User: The target is a PH domain-containing protein from an unclassified Streptomyces, possibly just one domain of it, and the binder is a nanobody.

Target: MIYIISRGYGRALLTPEGISFSGLLSRGRSIPWSDVIDIEKRHHTARSNQWWDLRLVRANGRPLTVPGAFTSNGYDPKFEAKYALLCQYWRRATS

Starting nanobody: EVQLVESGGGVVQPGGSLRLSCVASRITVSDQYMAWYRQTPGNQRDWLATIFTDSNKYYADSVKGRFTVSRDNAKNTVYLQMNSLRPEDTALYYCRDALRDYWGQGTLVTVSS

This is the structural model for those sequences.
């Protein structure tokens, strides 16, 4: 089953085999779920702004930010649903 | 609800060793992807190590060969054995249940001469 996580120009395509990134500025990147070691919610602050995004922690390589998954709110049900969906695909692929 | 309690932090000289413990309640650690992170003031948490349900283990390059993650299912506990400690390992160390997005309170490790 394939799902699309999107917001603005960023999107990620979820498949049983892995995750692919696309968007206006994306170079097109695809990684298998076996490369993912954690999916982390990160909180950022800069001046008077704050936001949360999702990062894929990888065993080999730098962490990757999931395009299309971010929020400026401390609680955002759509953001939480995107996180849960990522974890579901990851758990299924690596269990 | 879920609780993760880290312990074993302290002050140690460079080159020394510490073993951190993460005792879990209301989850079974062998059913979760359990991870260790650390954080210094003003920075994001950095991933260090993860142990999967099949006992496969993964490490950040900065700690490979020095740190070892393990678990004791009978005690429902995850460990981080830290050897050859350096001043740059000074941080607050956190245990994480990656599948439930839960973090413990952390245990402080200070490496100084």
């Amino acid at each position: 089953m394939i799902y699309i996580i999107s917001r603005g120009y960023g999107r990620a395509l979820l498949t049983p085999e892995g995750i692919s990134f696309s968007g206006l500025l994306s170079r097109g990147r695809s990684i298998p779920w076996s490369d993912v070691i954690d999916i982390e919610k990160r909180h950022h602050t800069a001046r008077s702004n704050q936001w949360w995004d999702l990062r894929l922690v990888r065993a080999n390589g730098r962490p990757l930010t999931v395009p299309g998954a971010f929020t400026s709110n401390g609680y955002d049900p759509k953001f939480e649903a995107k996180y849960a969906l990522l974890c579901q695909y990851w758990r299924r692929a690596t269990s | 609800e879920v609780q993760l309690v880290e312990s074993g932090g302290g002050v140690v000289q460079p080159g020394g060793s510490l073993r951190l413990s993460c005792v879990a309640s209301r989850i079974t650690v062998s059913d979760q992807y359990m991870a260790w992170y650390r954080q210094t003031p003003g920075n994001q948490r950095d991933w260090l190590a993860t142990i999967f349900t099949d006992s496969n283990k993964y490490y950040a390059d900065s700690v490979k060969g020095r740190f070892t993650v393990s678990r004791d299912n009978a005690k429902n506990t995850v460990y981080l054995q830290m050897n050859s400690l350096r001043p740059e390992d000074t941080a607050l160390y956190y245990c994480r249940d990656a599948l439930r997005d839960y973090w413990g309170q952390g245990t402080l490790v200070t490496v100084s001469s």

How does this design sit on the target?

Advisor: All the structures and outcomes here are computed predictions, not measurements, and real binding may differ. Numbering runs sequentially along each chain, with no antibody scheme.

The nanobody covers a strand and a neighboring helical surface. Its Trp47, Thr50, Phe52 and Tyr58 gather around target Ile37, while its Tyr33, Phe52, Ala98 and Leu99 meet target Trp90. In CDR3, Arg96 forms a salt bridge with target Asp38 and Asp101 forms one with target Lys41, and both hydrogen-bond to target Tyr83. Framework residues Tyr37, Gln44 and Trp103 line the strand.

User: What does Tyr33Phe/Tyr59His/Asp101Ser do to the nanobody?

Advisor: It is predicted to be severely damaging, and the mutant cannot be placed reliably. In the parent, Tyr33 hydrogen-bonds to target Thr94. Phenylalanine lacks that hydroxyl, and serine lacks the charge that pairs with target Lys41. Either loss could matter, while binder Tyr59 has no stable contact to lose.

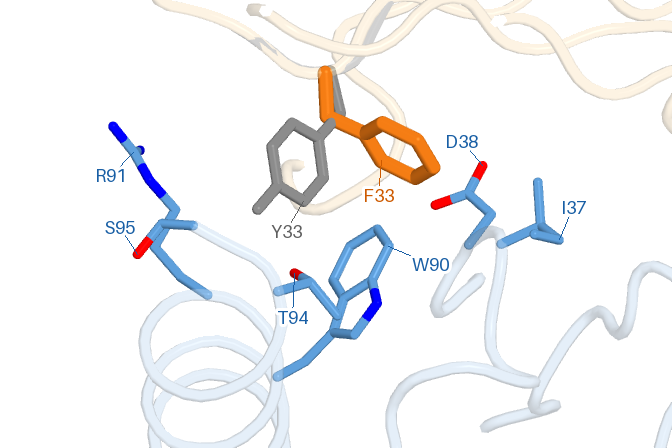
Tyr33Phe overlaid on the parent's pose near target Trp90 and Thr94, with the old side chain gray, the new one orange and target residues blue. Only one of the repeated predictions is pictured each time, with dashes for its possible hydrogen bonds; the text goes by what most predictions agree on, which may be fewer bonds.

User: And Arg96Lys alone?

Advisor: This is computed to be highly unfavorable, with no dependable binding mode. Arginine reaches target Asp38, Tyr83 and the Ile39 backbone at once. Lysine keeps the charge, but its single amine probably cannot span that network, which this parent seems to need.

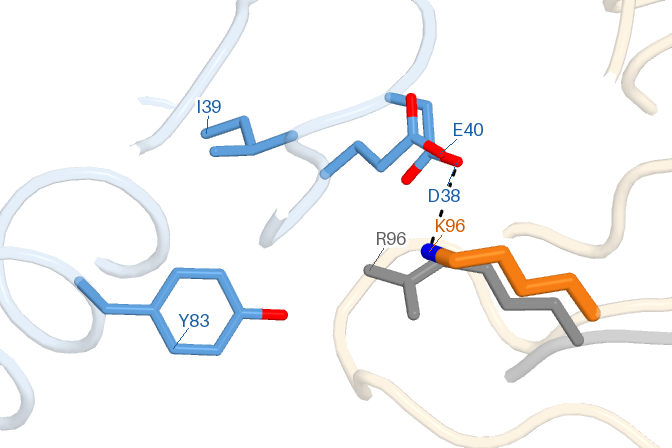
Arg96Lys beside target Asp38, Ile39 and Tyr83.

User: What about Tyr58Phe/Arg96Lys/Asp101Thr?

Advisor: Binding is predicted to weaken greatly, and the placement is uncertain. Phenylalanine keeps a ring for target Ile37, but both salt-bridging residues change. The lysine alone could account for the result.

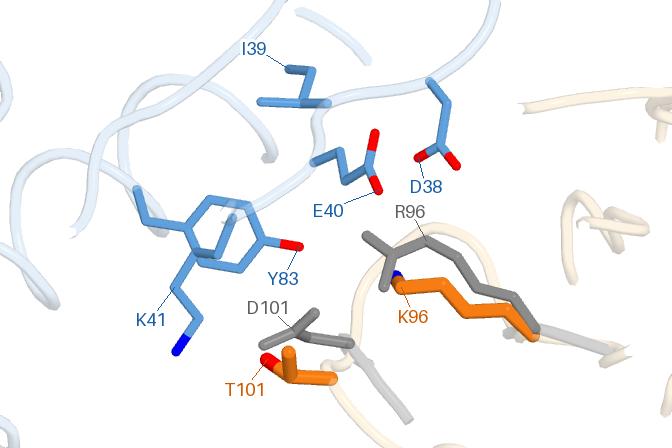
Arg96Lys and Asp101Thr on the parent's pose, near target Asp38, Lys41 and Tyr83.

User: How does Asp101Tyr fare?

Advisor: It is predicted to be strongly deleterious, and no clear complex emerges. A large neutral ring cannot form the salt bridge to target Lys41 and may also crowd target Tyr83.

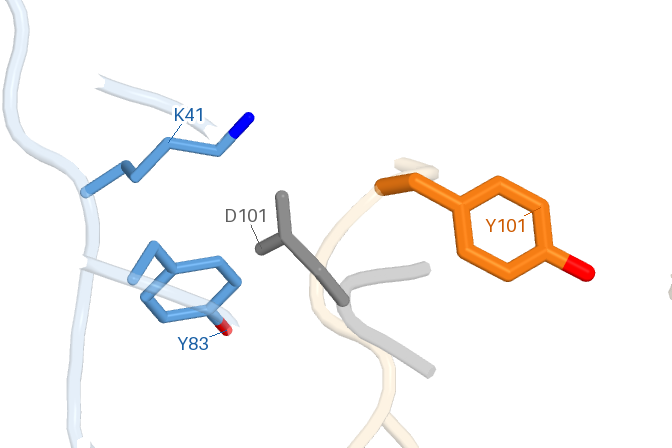
Asp101Tyr on the parent's pose, with target Lys41 and Tyr83.

User: What happens with Tyr33Leu/Tyr59Val/Ala98Tyr?

Advisor: The combination is computed to be very unfavorable, leaving no trustworthy pose. Leucine cannot keep the side-chain hydrogen bonds to target Thr94, and tyrosine may be too large where Ala98 rests against target Trp90. Their effects cannot be separated.

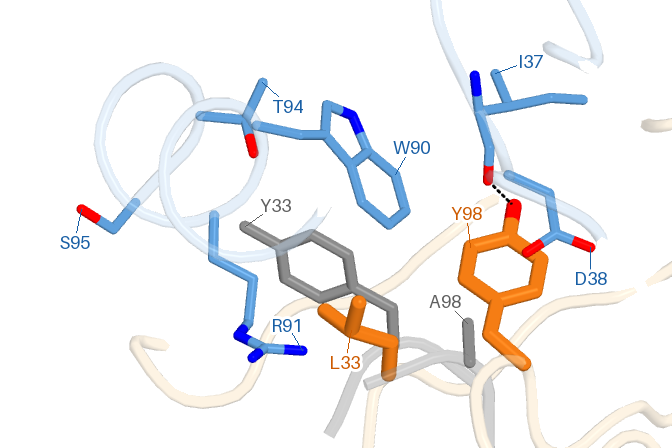
Tyr33Leu and Ala98Tyr near target Trp90, Arg91 and Thr94.

User: And Phe52Thr/Arg96Gly/Leu99Phe?

Advisor: These are predicted to weaken binding sharply. Glycine removes the side chain that pairs with target Asp38, and threonine removes a ring touching target Ile37, Trp90 and Thr94. Without a reliable structure, the part played by Phe99 is unknown.

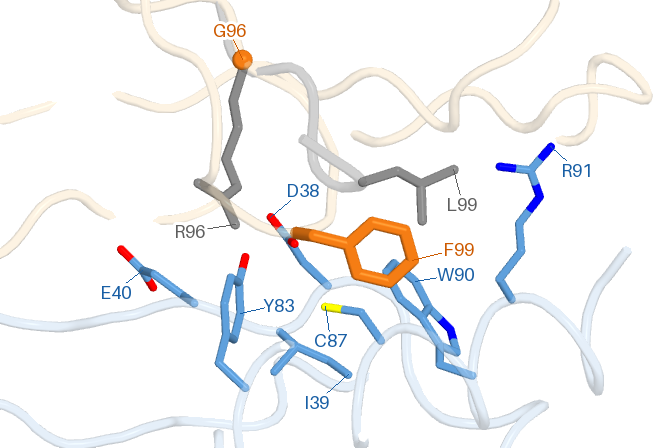
Leu99Phe and Arg96Gly on the parent's pose, near target Asp38, Trp90 and Arg91.

User: What does Tyr33Ile/Phe52Tyr/Ala98Arg give?

Advisor: It is predicted to be very damaging, with no settled pose. All three positions touch target Trp90 in the parent, so changing their shapes and adding a long, charged side chain plausibly disrupts that packing.

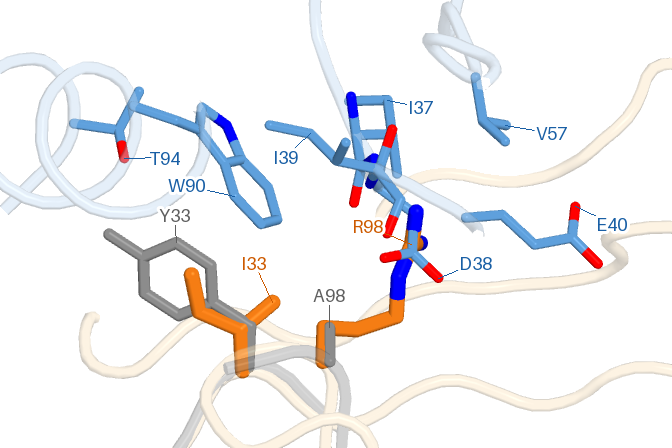
Ala98Arg and Tyr33Ile on the parent's pose, near target Asp38, Trp90 and Thr94.

User: How about Tyr33His/Ser55Gly/Lys57Thr?

Advisor: This mutant is predicted to be advantageous and becomes the parent. His33, still aromatic and polar, keeps the packing against target Trp90 and Thr94 and the hydrogen bond to the Thr94 side chain. It gives up tyrosine's contacts with target Arg91 and the Thr94 backbone. Binder positions 55 and 57 make no lasting contact before or after. The contacts do not explain the gain, and no one substitution can take the credit.

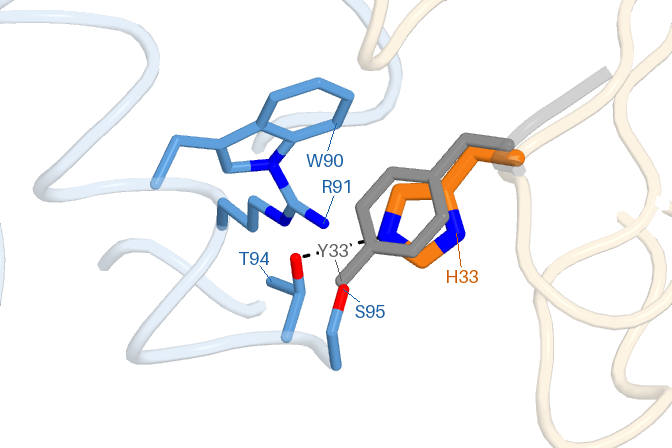
Tyr33His beside target Trp90, Arg91 and Thr94.

User: What does Arg100Gly do?

Advisor: It is predicted to strengthen binding and is carried forward. Both residues only graze target Arg91. Removing a positive charge near that arginine may ease repulsion, or glycine may let CDR3 settle more comfortably.

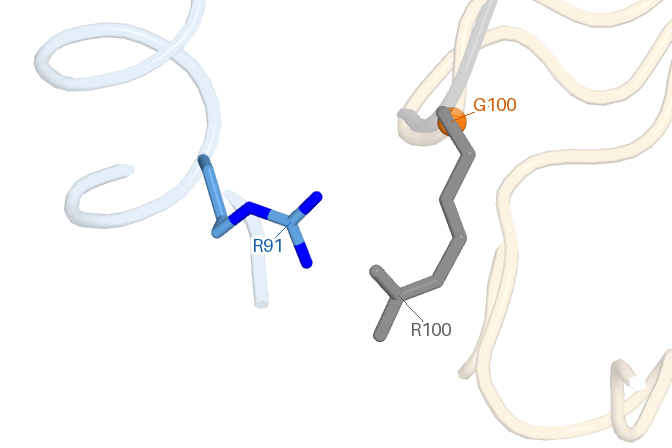
Arg100Gly near target Arg91.

User: And Ala35Asp?

Advisor: The substitution is computed to be highly unfavorable, and the pose becomes uncertain. Binder Ala35 has no consistent target contact, but a carboxylate here might be buried near target Ile37 or repelled by target Asp38.

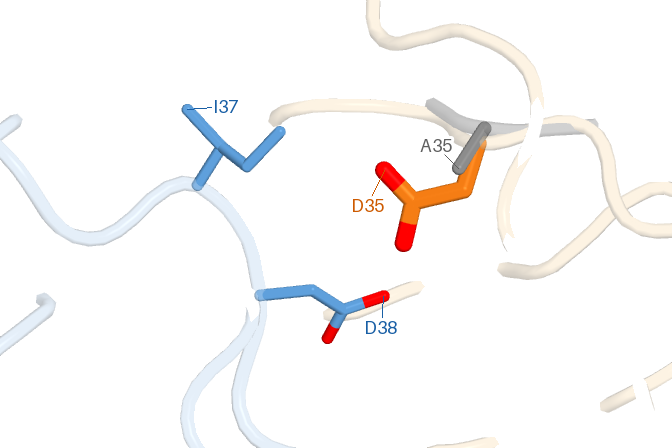
Ala35Asp on the parent's pose, with target Ile37 and Asp38.

User: What about Arg96Glu/Ala98Lys/Leu99Gly?

Advisor: This is predicted to be strongly deleterious. Lys98 takes over arginine's bonds to target Asp38, Tyr83 and the Ile39 backbone, while Glu96 keeps only a bond to Tyr83. Gly99 loses leucine's packing against target Trp90 and Arg91, and binder Asp101 loses its hydrogen bond to target Tyr83. Rebuilding the salt bridge, even with new contacts from binder Gln32 and Trp47, apparently cannot make up the difference.

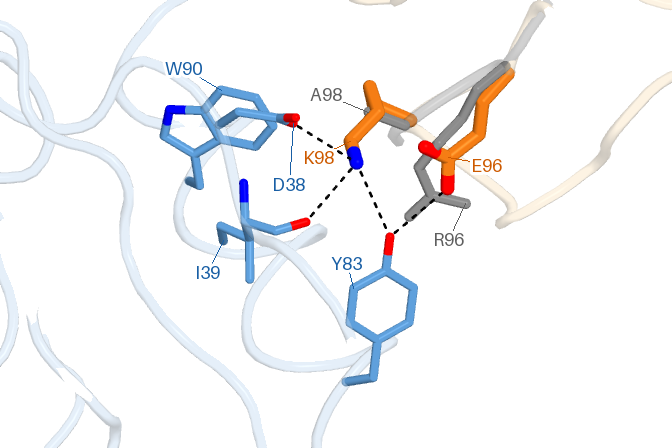
Ala98Lys and Arg96Glu near target Asp38, Tyr83 and Trp90, with the parent laid onto the new pose.

User: How does Phe52Leu/Tyr58Phe/Asp101Gly compare?

Advisor: It is predicted to weaken binding. Leu52 holds target Ile37 but loses Thr94, and binder His33 loses its contacts with target Trp90 and Thr94. Gly101 gives up target Lys41 and Tyr83, whereas Phe58 preserves the packing against target Ile37 and Ala59.

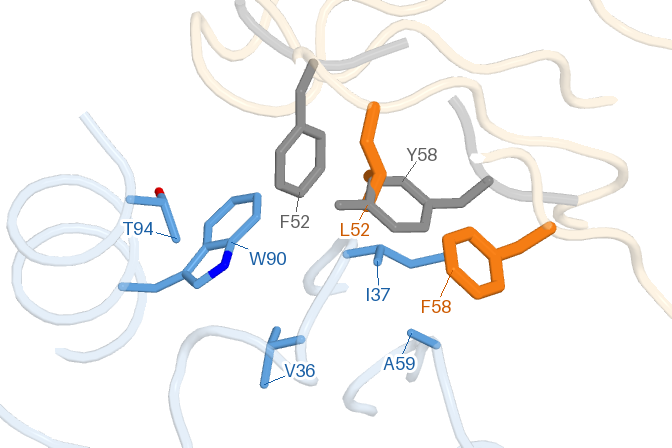
Tyr58Phe and Phe52Leu near target Ile37, Ala59 and Thr94.

User: And Phe52Leu by itself?

Advisor: That is also computed to be unfavorable. The nanobody shifts, gaining contacts with target Glu40, Arg42 and His43 on the strand, while Leu52 and His33 again let go of the helix. The phenylalanine ring therefore seems to bridge target Ile37 and Thr94 and to keep binder His33 in position.

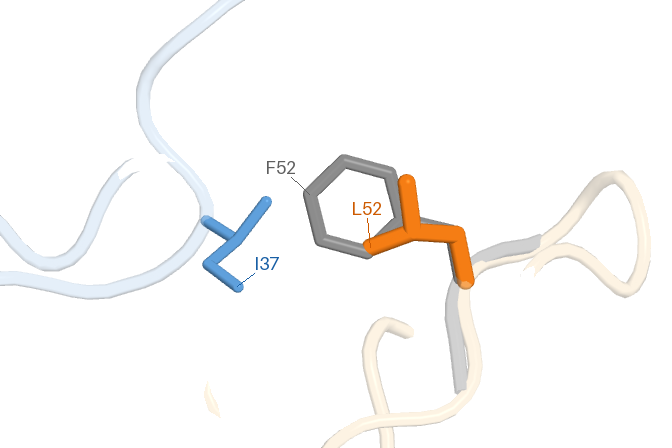
Phe52Leu beside target Ile37, with the parent laid onto the new pose.

User: What comes of Phe52Leu/Tyr58Ile/Ala98Tyr?

Advisor: It is predicted to be severely damaging, with no credible placement. Two rings around target Ile37 are gone, and tyrosine may again overfill the space beside target Trp90.

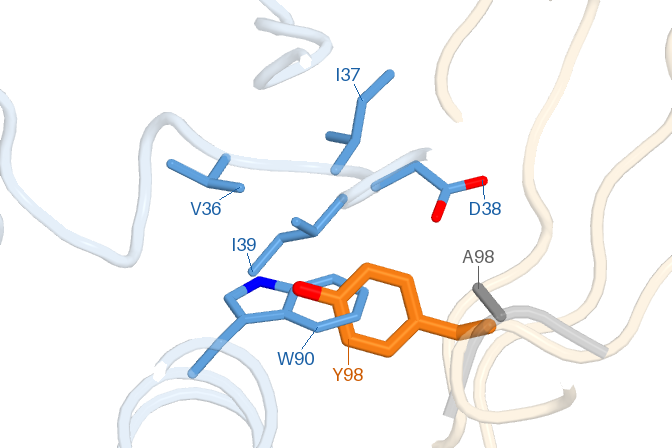
Ala98Tyr on the parent's pose, near target Ile37, Asp38 and Trp90.

User: And Phe52Thr/Tyr58Trp/Ala98Lys?

Advisor: Binding is predicted to weaken greatly, and the complex is unresolved. Threonine removes the bridging ring, tryptophan adds bulk by target Ile37, and Lys98 might compete with binder Arg96 for target Asp38. Any of these could contribute.

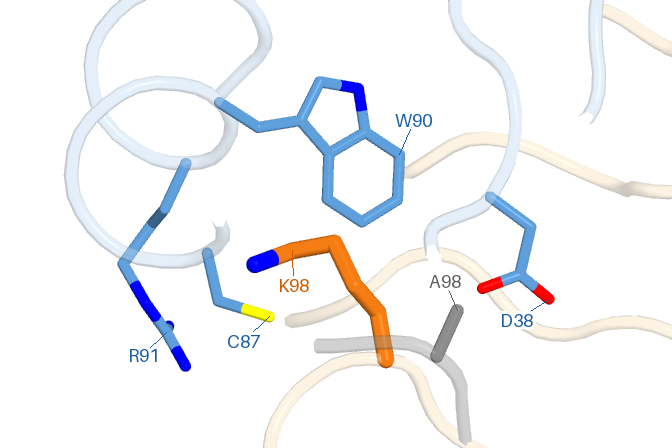
Ala98Lys on the parent's pose, near target Asp38, Trp90 and Arg91.

User: What about Tyr58Phe/Arg96Lys/Gly100Asp?

Advisor: This set is predicted to be tolerated, with no clear gain, so the parent stays. Phe58 packs as tyrosine does, and Lys96 keeps the bonds to target Asp38 and Ile39 but loses Tyr83. Asp100 adds a salt bridge to target Arg91, and binder Tyr37 and Thr50 gain hydrogen bonds along the strand. These additions, or the improved parent, may explain why a lysine so costly in the starting design is accommodated here.

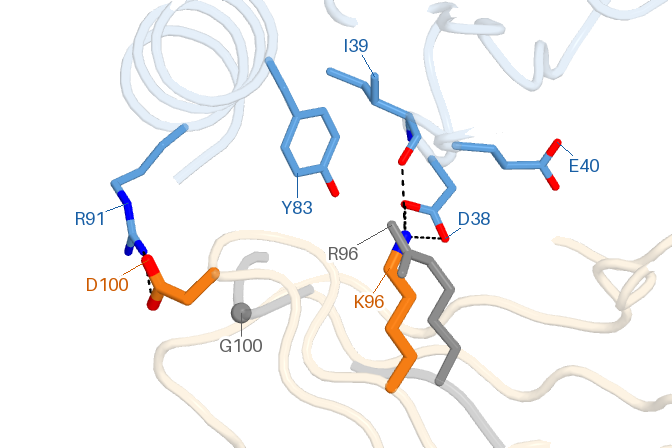
Arg96Lys and Gly100Asp near target Asp38, Tyr83 and Arg91.

User: How does Thr53Ser/Asp54Asn/Gly55Ser fare?

Advisor: It is predicted to be neutral and is not kept. Binder position 53 only brushes target Thr94 and Ser95 either way, Asn54 just reaches Thr94, and position 55 stays clear. These mild changes probably lie too near the rim to matter.

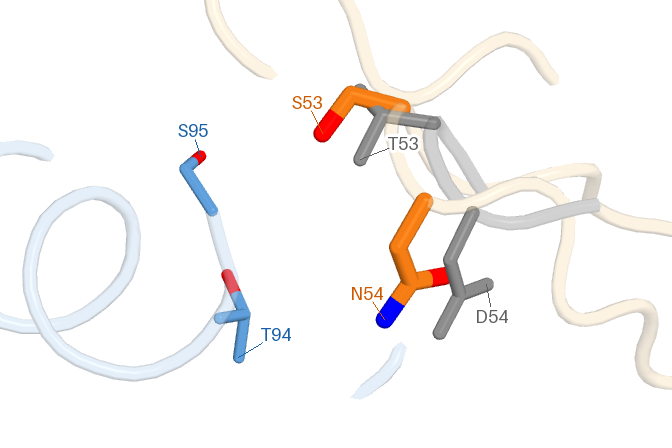
Thr53Ser and Asp54Asn near target Thr94 and Ser95.

User: What does Asp101Tyr do in this parent?

Advisor: It is again computed to be very unfavorable, with no reliable pose. The mutant carrying Gly101 still docks without the bonds to target Lys41 and Tyr83, which suggests that tyrosine's bulk costs something beyond the lost charge.

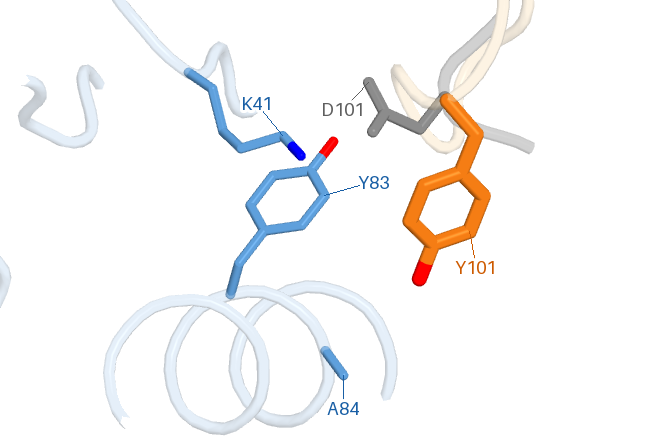
Asp101Tyr on the parent's pose, with target Lys41, Tyr83 and Ala84.

User: And Leu99Phe?

Advisor: It is predicted to be beneficial and is kept. Like leucine, phenylalanine lies against target Trp90 and Arg91, although a hydrogen bond from the binder's backbone to Arg91 disappears. A broad ring may fit better against the flat indole and guanidinium groups. The earlier mutant containing Phe99 thus probably suffers from its other substitutions, though its parent differs too.

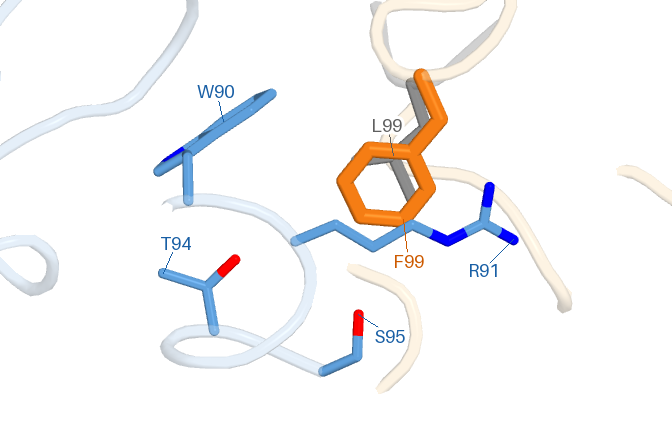
Leu99Phe beside target Trp90 and Arg91.

User: Which design is best overall?

Advisor: The one carrying Tyr33His/Ser55Gly/Lys57Thr/Leu99Phe/Arg100Gly. It is computed to be far more favorable than the start, and its interface is predicted with confidence.

Final nanobody: EVQLVESGGGVVQPGGSLRLSCVASRITVSDQHMAWYRQTPGNQRDWLATIFTDGNTYYADSVKGRFTVSRDNAKNTVYLQMNSLRPEDTALYYCRDAFGDYWGQGTLVTVSS

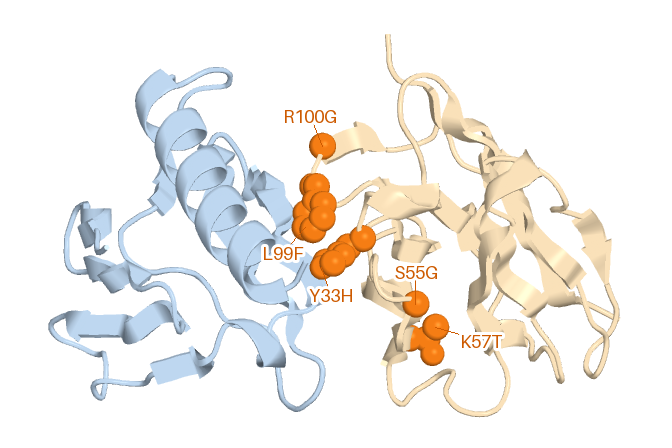
The final complex, with the target pale blue, the binder pale orange and side chains that differ from the start as orange spheres.

User: What does this target want from a binder?

Advisor: The predictions favor aromatic cover over target Ile37 and Trp90. Binder Trp47, Phe52 and Tyr58 surround the isoleucine, with Phe52 also reaching target Thr94. At the tryptophan, the preferred binder has a polar ring at 33, a small alanine at 98 and phenylalanine at 99.

They also favor matched charges along the strand: binder Arg96 for target Asp38 and binder Asp101 for target Lys41, supported by framework Tyr37 and Gln44. Lysine at 96 is tolerated in only one combination. Near target Arg91, glycine at binder position 100 is preferred to arginine, and aspartate appears acceptable.

In the binder, the predictions argue against shrinking Phe52, placing aspartate at 35 or putting tyrosine at 101. Large residues at 98 also look unfavorable, though they appear only alongside other substitutions.